Engineer: The target is the transcriptional antiterminator Rof from Gammaproteobacteria: MSSNDYQPISCDLHSEYELLAMHRKPVTVQYLDDQGAEQHFQGIIKDLVTRDGAEYMQLEGEDGTLEVRLDRIERVRKH

The starting nanobody, numbered sequentially, is: QVQLQESGGGLVQPGGSLRLSCAASGRDDSIYFDGWFRQAPGKGREFVASITGTLGSTDYTDSVKGRFTISRDNAKNTMYLQMNNLKPEDTATYYCARDDWLSPSGRFDEDAHWGQGTQVTVSS

Co-folded model of the target and the binder:
């Protein structure tokens, strides 16, 4: 199981995600799940956290919550 | 809908300069990607330059690094490509593109908004 292959994203991209979290604007996140399948989630970025050497985005939306590793995010759009 | 209009193309001698403009009409307060692509006859469309995110991170294809500079003026809803030291191999139709998705790779997909193109010809 290759769960420890986190690849840090660029500082510029991280800063863009921080701005989105700070402004609390609703977003759509497209990401790859554990099986490599494309998924999307609509919500507000609640926090960016670091845990066990990896960075995560935490989101809350009408369909529940999502925590996604930053290197699994394919793209983000604000609404 | 966003509509894009390129201008500034033309005929120029090798070593010359041109500045391309891409004016956008419509709402674009959610745009994350501004880019230039080019297509020479008989070839596929290729990436030239991009400026992404609210922080304005830039990227360039290797063959234009040091010669081309992308910029944008959000107040005028316009992006620019300054092309210096032009070479015959830069001859192409240049297209601007905009995307409201922020992507780690700086790539965008077929859902991007495209201009109609402006011709750049570098010839003695």
């Amino acid at each position: 199981m290759s769960s420890n292959d986190y690849q840090p994203i660029s500082c510029d991209l991280h800063s863009e995600y921080e701005l989105l979290a700070m402004h609390r604007k609703p977003v759509t996140v497209q990401y790859l799940d554990d099986q490599g399948a494309e998924q999307h989630f609509q919500g507000i970025i609640k926090d960016l956290v670091t845990r066990d050497g990896a960075e995560y985005m935490q989101l809350e939306g009408e369909d529940g919550t999502l925590e996604v590793r930053l290197d699994r995010i394919e793209r983000v759009r604000k609404h | 809908q966003v509509q894009l209009q390129e201008s500034g193309g033309g005929l120029v001698q090798p070593g010359g300069s041109l500045r391309l403009s891409c004016a956008a009409s419509g709402r674009d307060d959610s745009i994350y990607f501004d880019g230039w692509f080019r297509q020479a006859p008989g070839k596929g469309r290729e990436f030239v330059a991009s400026i992404t995110g609210t922080l304005g991170s830039t990227d360039y294809t290797d063959s234009v690094k040091g010669r081309f500079t992308i910029s944008r003026d959000n107040a005028k809803n316009t992006m620019y490509l300054q092309m210096n030291n032009l070479k015959p191999e830069d001859t192409a139709t240049y297209y601007c593109a905009r995307d409201d998705w922020l992507s780690p790779s700086g790539r965008f997909d077929e859902d991007a908004h495209w201009g109609q193109g402006t011709q750049v010809t570098v010839s003695s």

Analyst: All structures and outcomes here are computed predictions, and none has been confirmed by experiment.

Engineer: What do L102I and P104R do together in the binder's CDR3?

Analyst: The pair is predicted to be neutral. Ile102 keeps the backbone hydrogen bond to target Val76 but loses leucine's packing against Leu13, Glu16 and Tyr17. Arg104 rests on Leu13, as proline does, and adds a backbone bond to target Glu74, while binder Ser103 loses its own. These changes may offset each other.

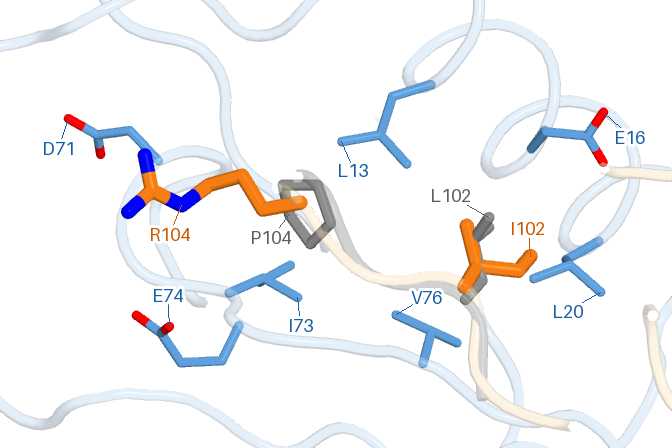
L102I and P104R near target Leu13, Glu16, Glu74 and Val76, with old side chains gray, new ones orange and target residues blue. Only one of the repeated predictions is pictured each time, with dashes for its possible hydrogen bonds; the description keeps to bonds found in a majority of the models.

Engineer: And L102Q alone?

Analyst: It is a poorer predicted binder, and the model cannot place it confidently. Leu102 lies against target Leu13, Glu16 and Tyr17, a partly hydrophobic patch that probably suits a polar amide less well.

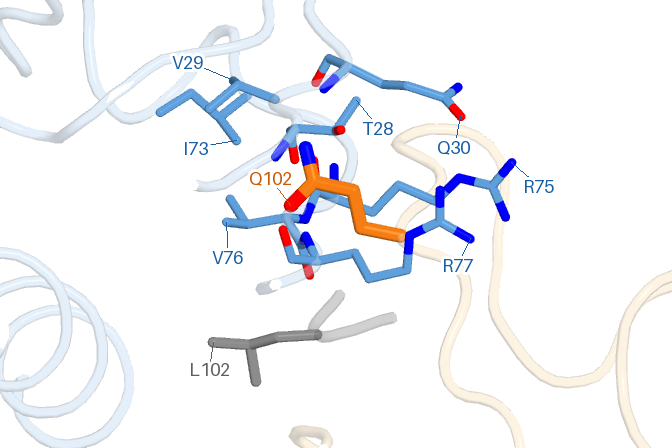
L102Q laid onto the parent's pose, near target Arg75, Val76 and Arg77.

Engineer: What about S103T, next along the loop?

Analyst: No real change is predicted. Serine's hydrogen bond to the backbone of target Glu74 goes, and threonine only grazes Leu13, Glu74 and Arg75. That bond seems dispensable.

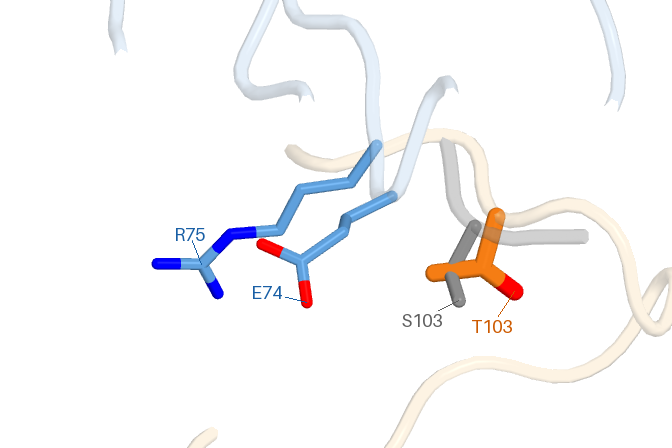
S103T beside target Glu74 and Arg75.

Engineer: How does S30A in CDR1 fare with D109G in CDR3?

Analyst: Expected affinity stays about level. Ser30's contact with target Lys78 and Asp109's salt bridge to target Arg75 both disappear, so neither looks essential.

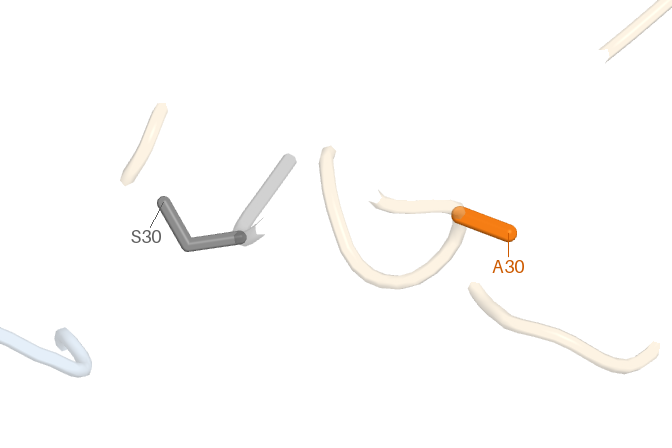
S30A, with the old binder laid onto the new pose and no target residue close enough to draw.

Engineer: And S30N?

Analyst: That is neutral in the model. Asparagine leans on target Lys78 just as serine does, one small polar side chain standing in for another.

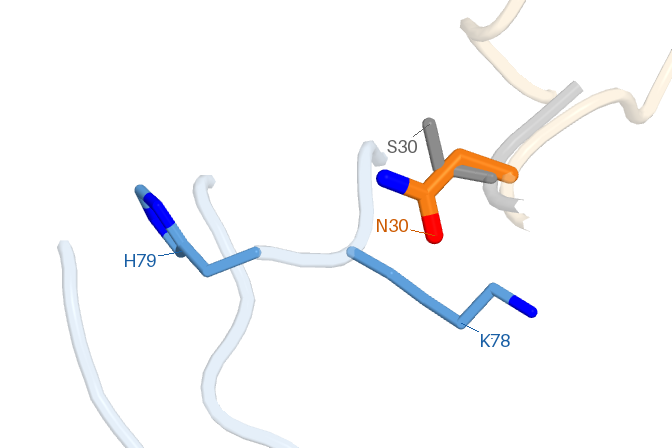
S30N beside target Lys78 and His79.

Engineer: What comes of D29E in CDR1 with S57Y in CDR2?

Analyst: The design is about as likely to bind as the parent, by the model. Either acid at 29 only brushes target Lys78. Tyr57 replaces serine's hydrogen bond to target Asp12 with packing, and binder Thr54 and Leu55 reach Leu19 on the target helix, without a net benefit.

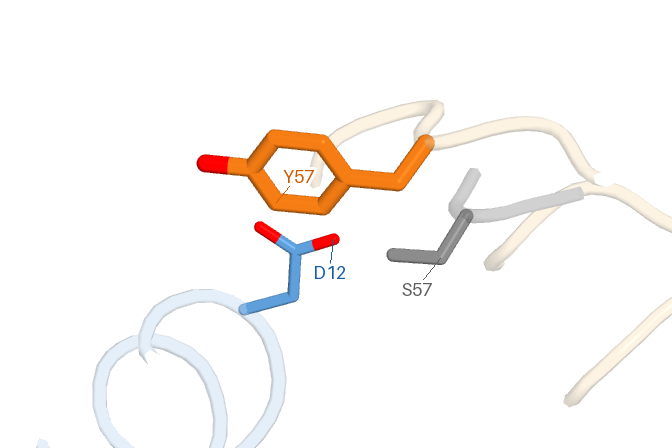
S57Y beside target Asp12.

Engineer: What does I31F do in CDR1?

Analyst: It gives a predicted gain and becomes the parent. Neither isoleucine nor phenylalanine holds a steady target contact here, so direct contacts don't explain it. Binder Thr54 and Ser103 each trade a hydrogen bond for packing, hinting that the larger ring changes how the loops sit.

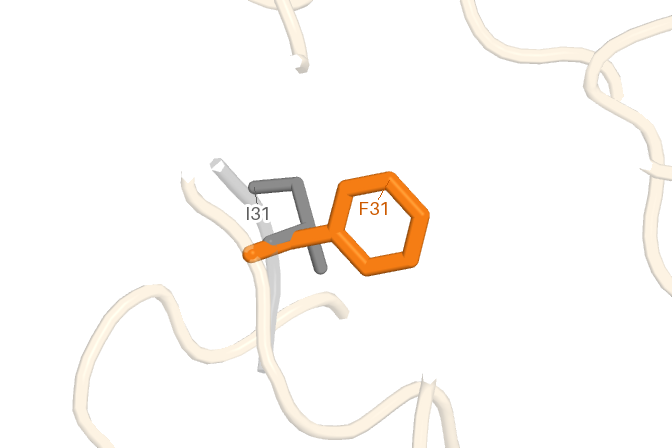
I31F, with no target residue close enough to draw.

Engineer: On that parent, what about L102V with D109S?

Analyst: The pair is expected to enhance affinity, and both mutations carry forward. Val102 keeps the backbone bond to target Val76 while shedding leucine's packing. Position 109 only skims target Arg75 before and after. Binder Phe31 now meets Val76, and binder Asp29 forms a salt bridge with target Lys78. A smaller residue at 102 may let CDR1 settle closer, but neither mutation can be credited alone.

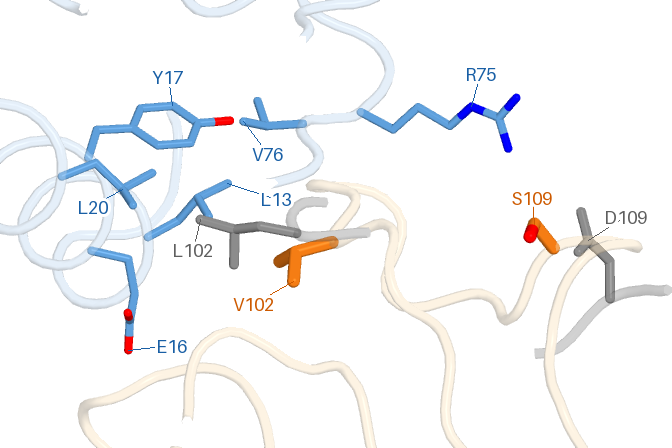
L102V and D109S with target Leu13, Glu16, Tyr17, Arg75 and Val76.

Engineer: How about T52D in CDR2 plus S109T?

Analyst: They bring a large predicted loss. Thr52 hardly meets target Glu16, but aspartate puts a negative charge next to it. Thr109 has no stable contact, and the new CDR1 contacts with Val76 and Lys78 vanish. Repulsion is a plausible cause, though the two mutations are not separated.

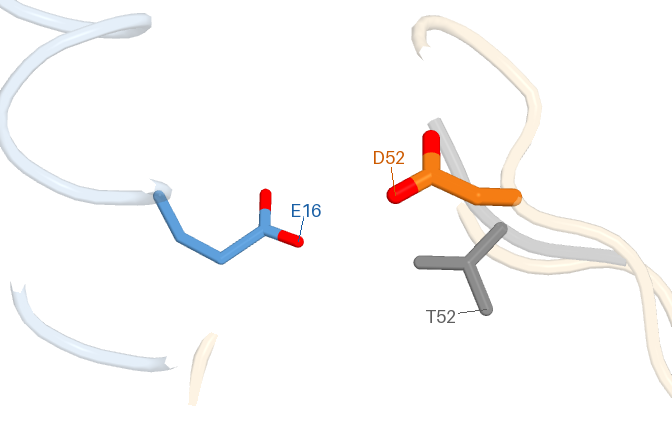
T52D near target Glu16, with the old binder laid onto the new pose.

Engineer: And S103R?

Analyst: It is far less likely to bind, by the model, which finds no reliable pose. Ser103 hydrogen-bonds to the backbone of target Glu74. Since threonine is tolerated without that bond, arginine's bulk or its charge near target Arg75 is the likelier problem.

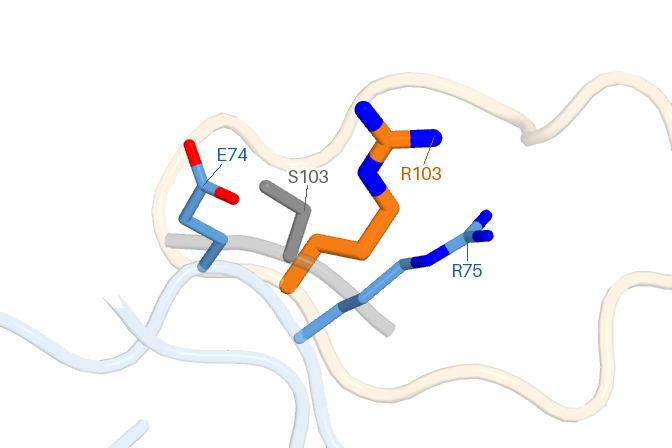
S103R beside target Glu74 and Arg75.

Engineer: What happens with W101E in CDR3?

Analyst: Expected affinity falls sharply, and no dependable pose remains. Trp101 spreads across Thr28, Arg75, Val76 and Arg77 on the target's strands. Glutamate might seem a match for those arginines, but it presumably cannot replace a broad ring lying against them.

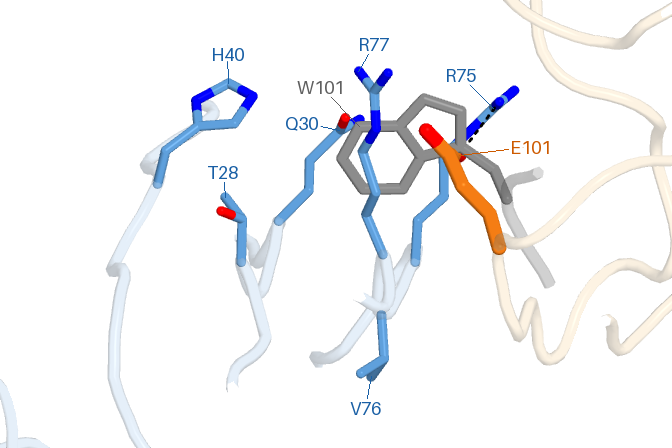
W101E among target Thr28, Arg75, Val76 and Arg77.

Engineer: And G106V, further along CDR3?

Analyst: That is predicted to be strongly deleterious, leaving the binder's placement uncertain. Gly106 has no steady target contact to lose. The loop may need a backbone shape that glycine allows and branched valine resists.

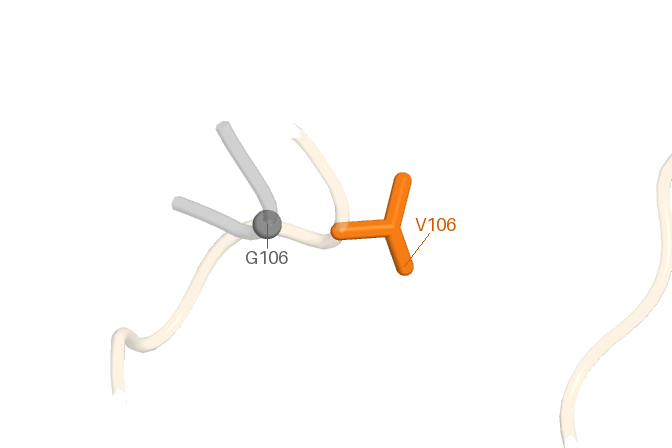
G106V, with no target residue close enough to draw.

Engineer: What about P104A?

Analyst: It is a better predicted binder and the new parent. Proline's packing on target Leu13 gives way to a backbone hydrogen bond with target Glu74, while binder Ser103 loses its bond there. Unlike proline, alanine has a backbone NH to donate. Arg104 makes this bond too in the neutral design with L102I, so the small side chain or the different parent may also matter.

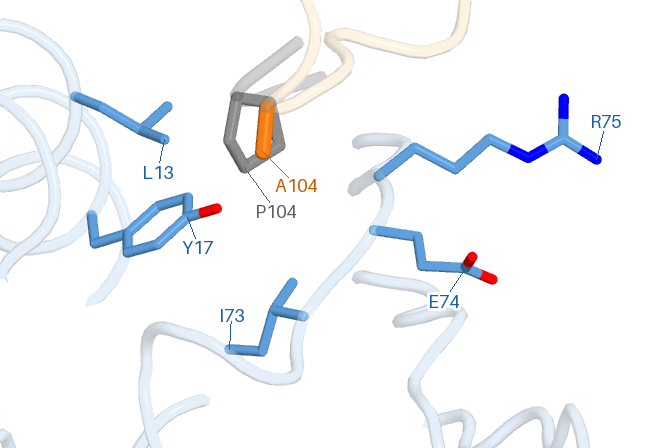
P104A near target Leu13, Ile73 and Glu74.

Engineer: Back in CDR2, what does S57N do?

Analyst: It is expected to reduce affinity greatly. Ser57 hydrogen-bonds to target Asp12 and sits against it, whereas asparagine scarcely makes contact. Binder Phe31 also loses the packing it has in this parent on target Leu20, Val76 and Lys78. Tyrosine, tolerated earlier alongside D29E, stays against Asp12, so keeping that contact may matter more than size.

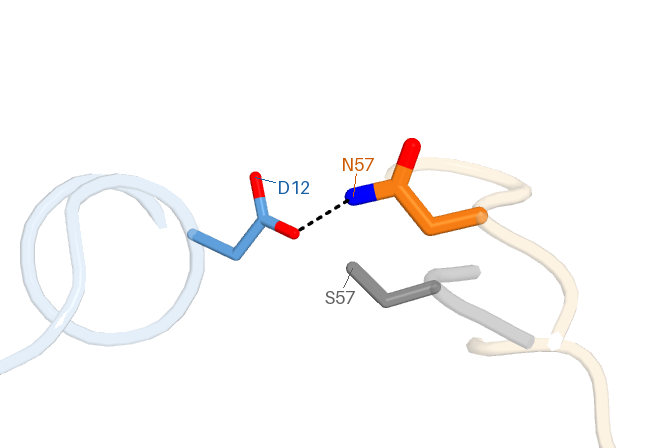
S57N beside target Asp12.

Engineer: And D111E, late in CDR3?

Analyst: The prediction hardly moves. Asp111 has no lasting target contact, and the longer glutamate only just reaches target Arg75, apparently too loosely to help.

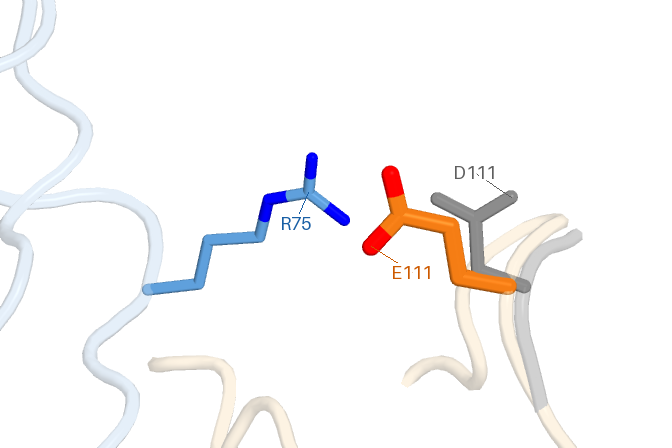
D111E near target Arg75.

Engineer: How does W101T fare?

Analyst: It is a much poorer predicted binder, with no trustworthy pose. Threonine is too small to cover target Thr28 and Arg75 through Arg77 as tryptophan does. With a charged and an uncharged replacement both faring badly, the missing ring is the likely common cause.

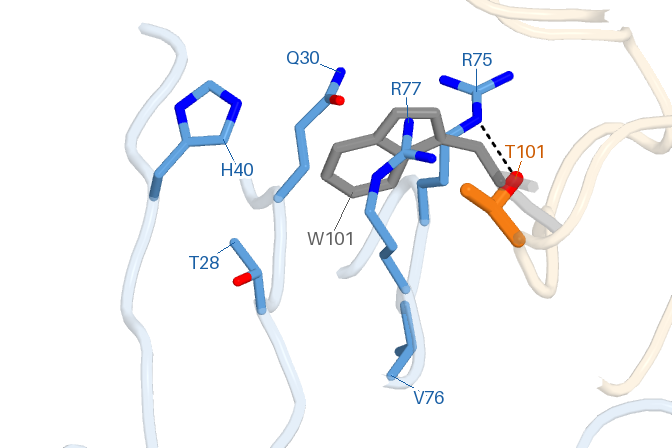
W101T among target Thr28, Arg75, Val76 and Arg77.

Engineer: What about R107S in CDR3?

Analyst: It is predicted to be neutral. Arg107 has no consistent target contact. Ser107 gains a backbone hydrogen bond to target Arg75, and binder Ser109 packs there too, but extra contacts with this flexible side chain seem to count for little.

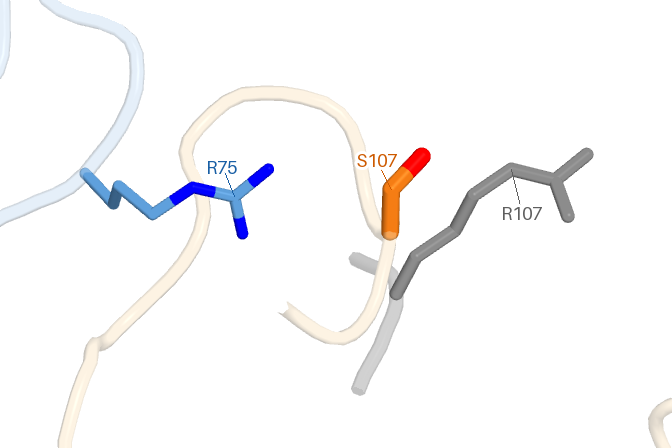
R107S near target Arg75.

Engineer: And T54L in CDR2?

Analyst: The model sees neither gain nor loss. Leucine keeps threonine's backbone bond to target Glu16 and its packing on Leu19, and extends to Leu20. That bond needs no particular side chain, which may explain the tolerance.

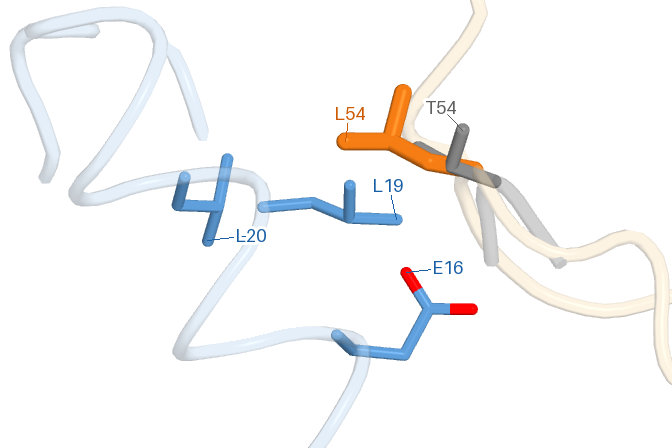
T54L beside target Glu16, Leu19 and Leu20.

Engineer: What does S103E do?

Analyst: It causes a large predicted loss. Ser103 only lightly meets target Glu74 and Arg75 in this parent. Glutamate forms a salt bridge with Arg75, as does binder Asp111, yet binder Phe31 comes away from target Leu20, Val76 and Lys78. Long side chains of either charge fare badly at 103, suggesting that they disturb the fit.

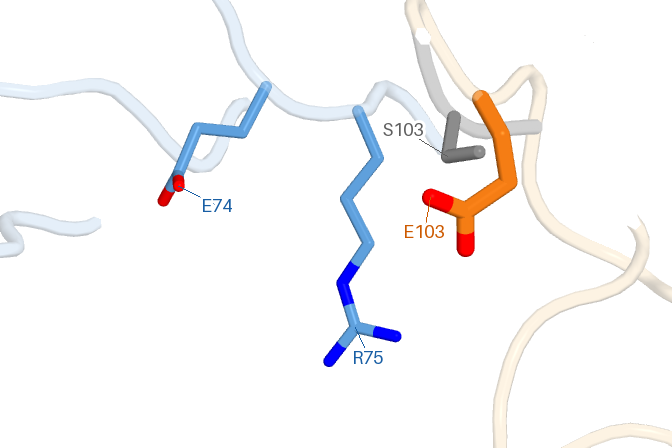
S103E beside target Glu74 and Arg75.

Engineer: Which design is best overall?

Analyst: The one carrying I31F, L102V, P104A and D109S. It is a far better predicted binder than the start, with a moderately confident interface. Its sequence is: QVQLQESGGGLVQPGGSLRLSCAASGRDDSFYFDGWFRQAPGKGREFVASITGTLGSTDYTDSVKGRFTISRDNAKNTMYLQMNNLKPEDTATYYCARDDWVSASGRFSEDAHWGQGTQVTVSS

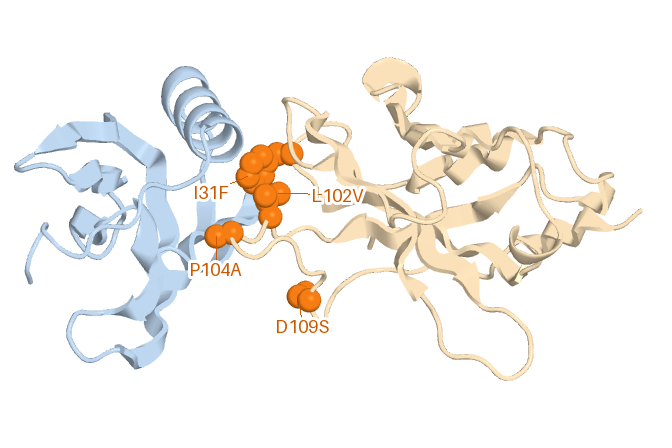
The final complex, with the target pale blue, the binder pale orange and side chains that differ from the start as orange spheres.

Engineer: So what does this target want from a binder?

Analyst: The predictions favor a CDR3 that lies along the target's strand, with a large aromatic, Trp101, covering Thr28 and Arg75 through Arg77, and Asp100 against Arg77. Compact Val102 and Ala104 supply backbone hydrogen bonds to target Val76 and Glu74. Binder position 103 is best kept small, and 106 as glycine.

They also favor Phe31 in CDR1, which in the final design spans helix and strand by touching target Glu16, Leu20, Val76 and Lys78. In CDR2, Thr54 and Leu55 bond through the backbone to target Glu16 and pack on Leu19, while Ser57's hydroxyl engages Asp12.

The predictions disfavor losing the ring at 101, glutamine at 102, long charged residues at 103, valine at 106, asparagine at 57 and, less certainly, an acid at 52 beside target Glu16. Close packing and backbone pairing appear to matter more than added salt bridges to target Arg75.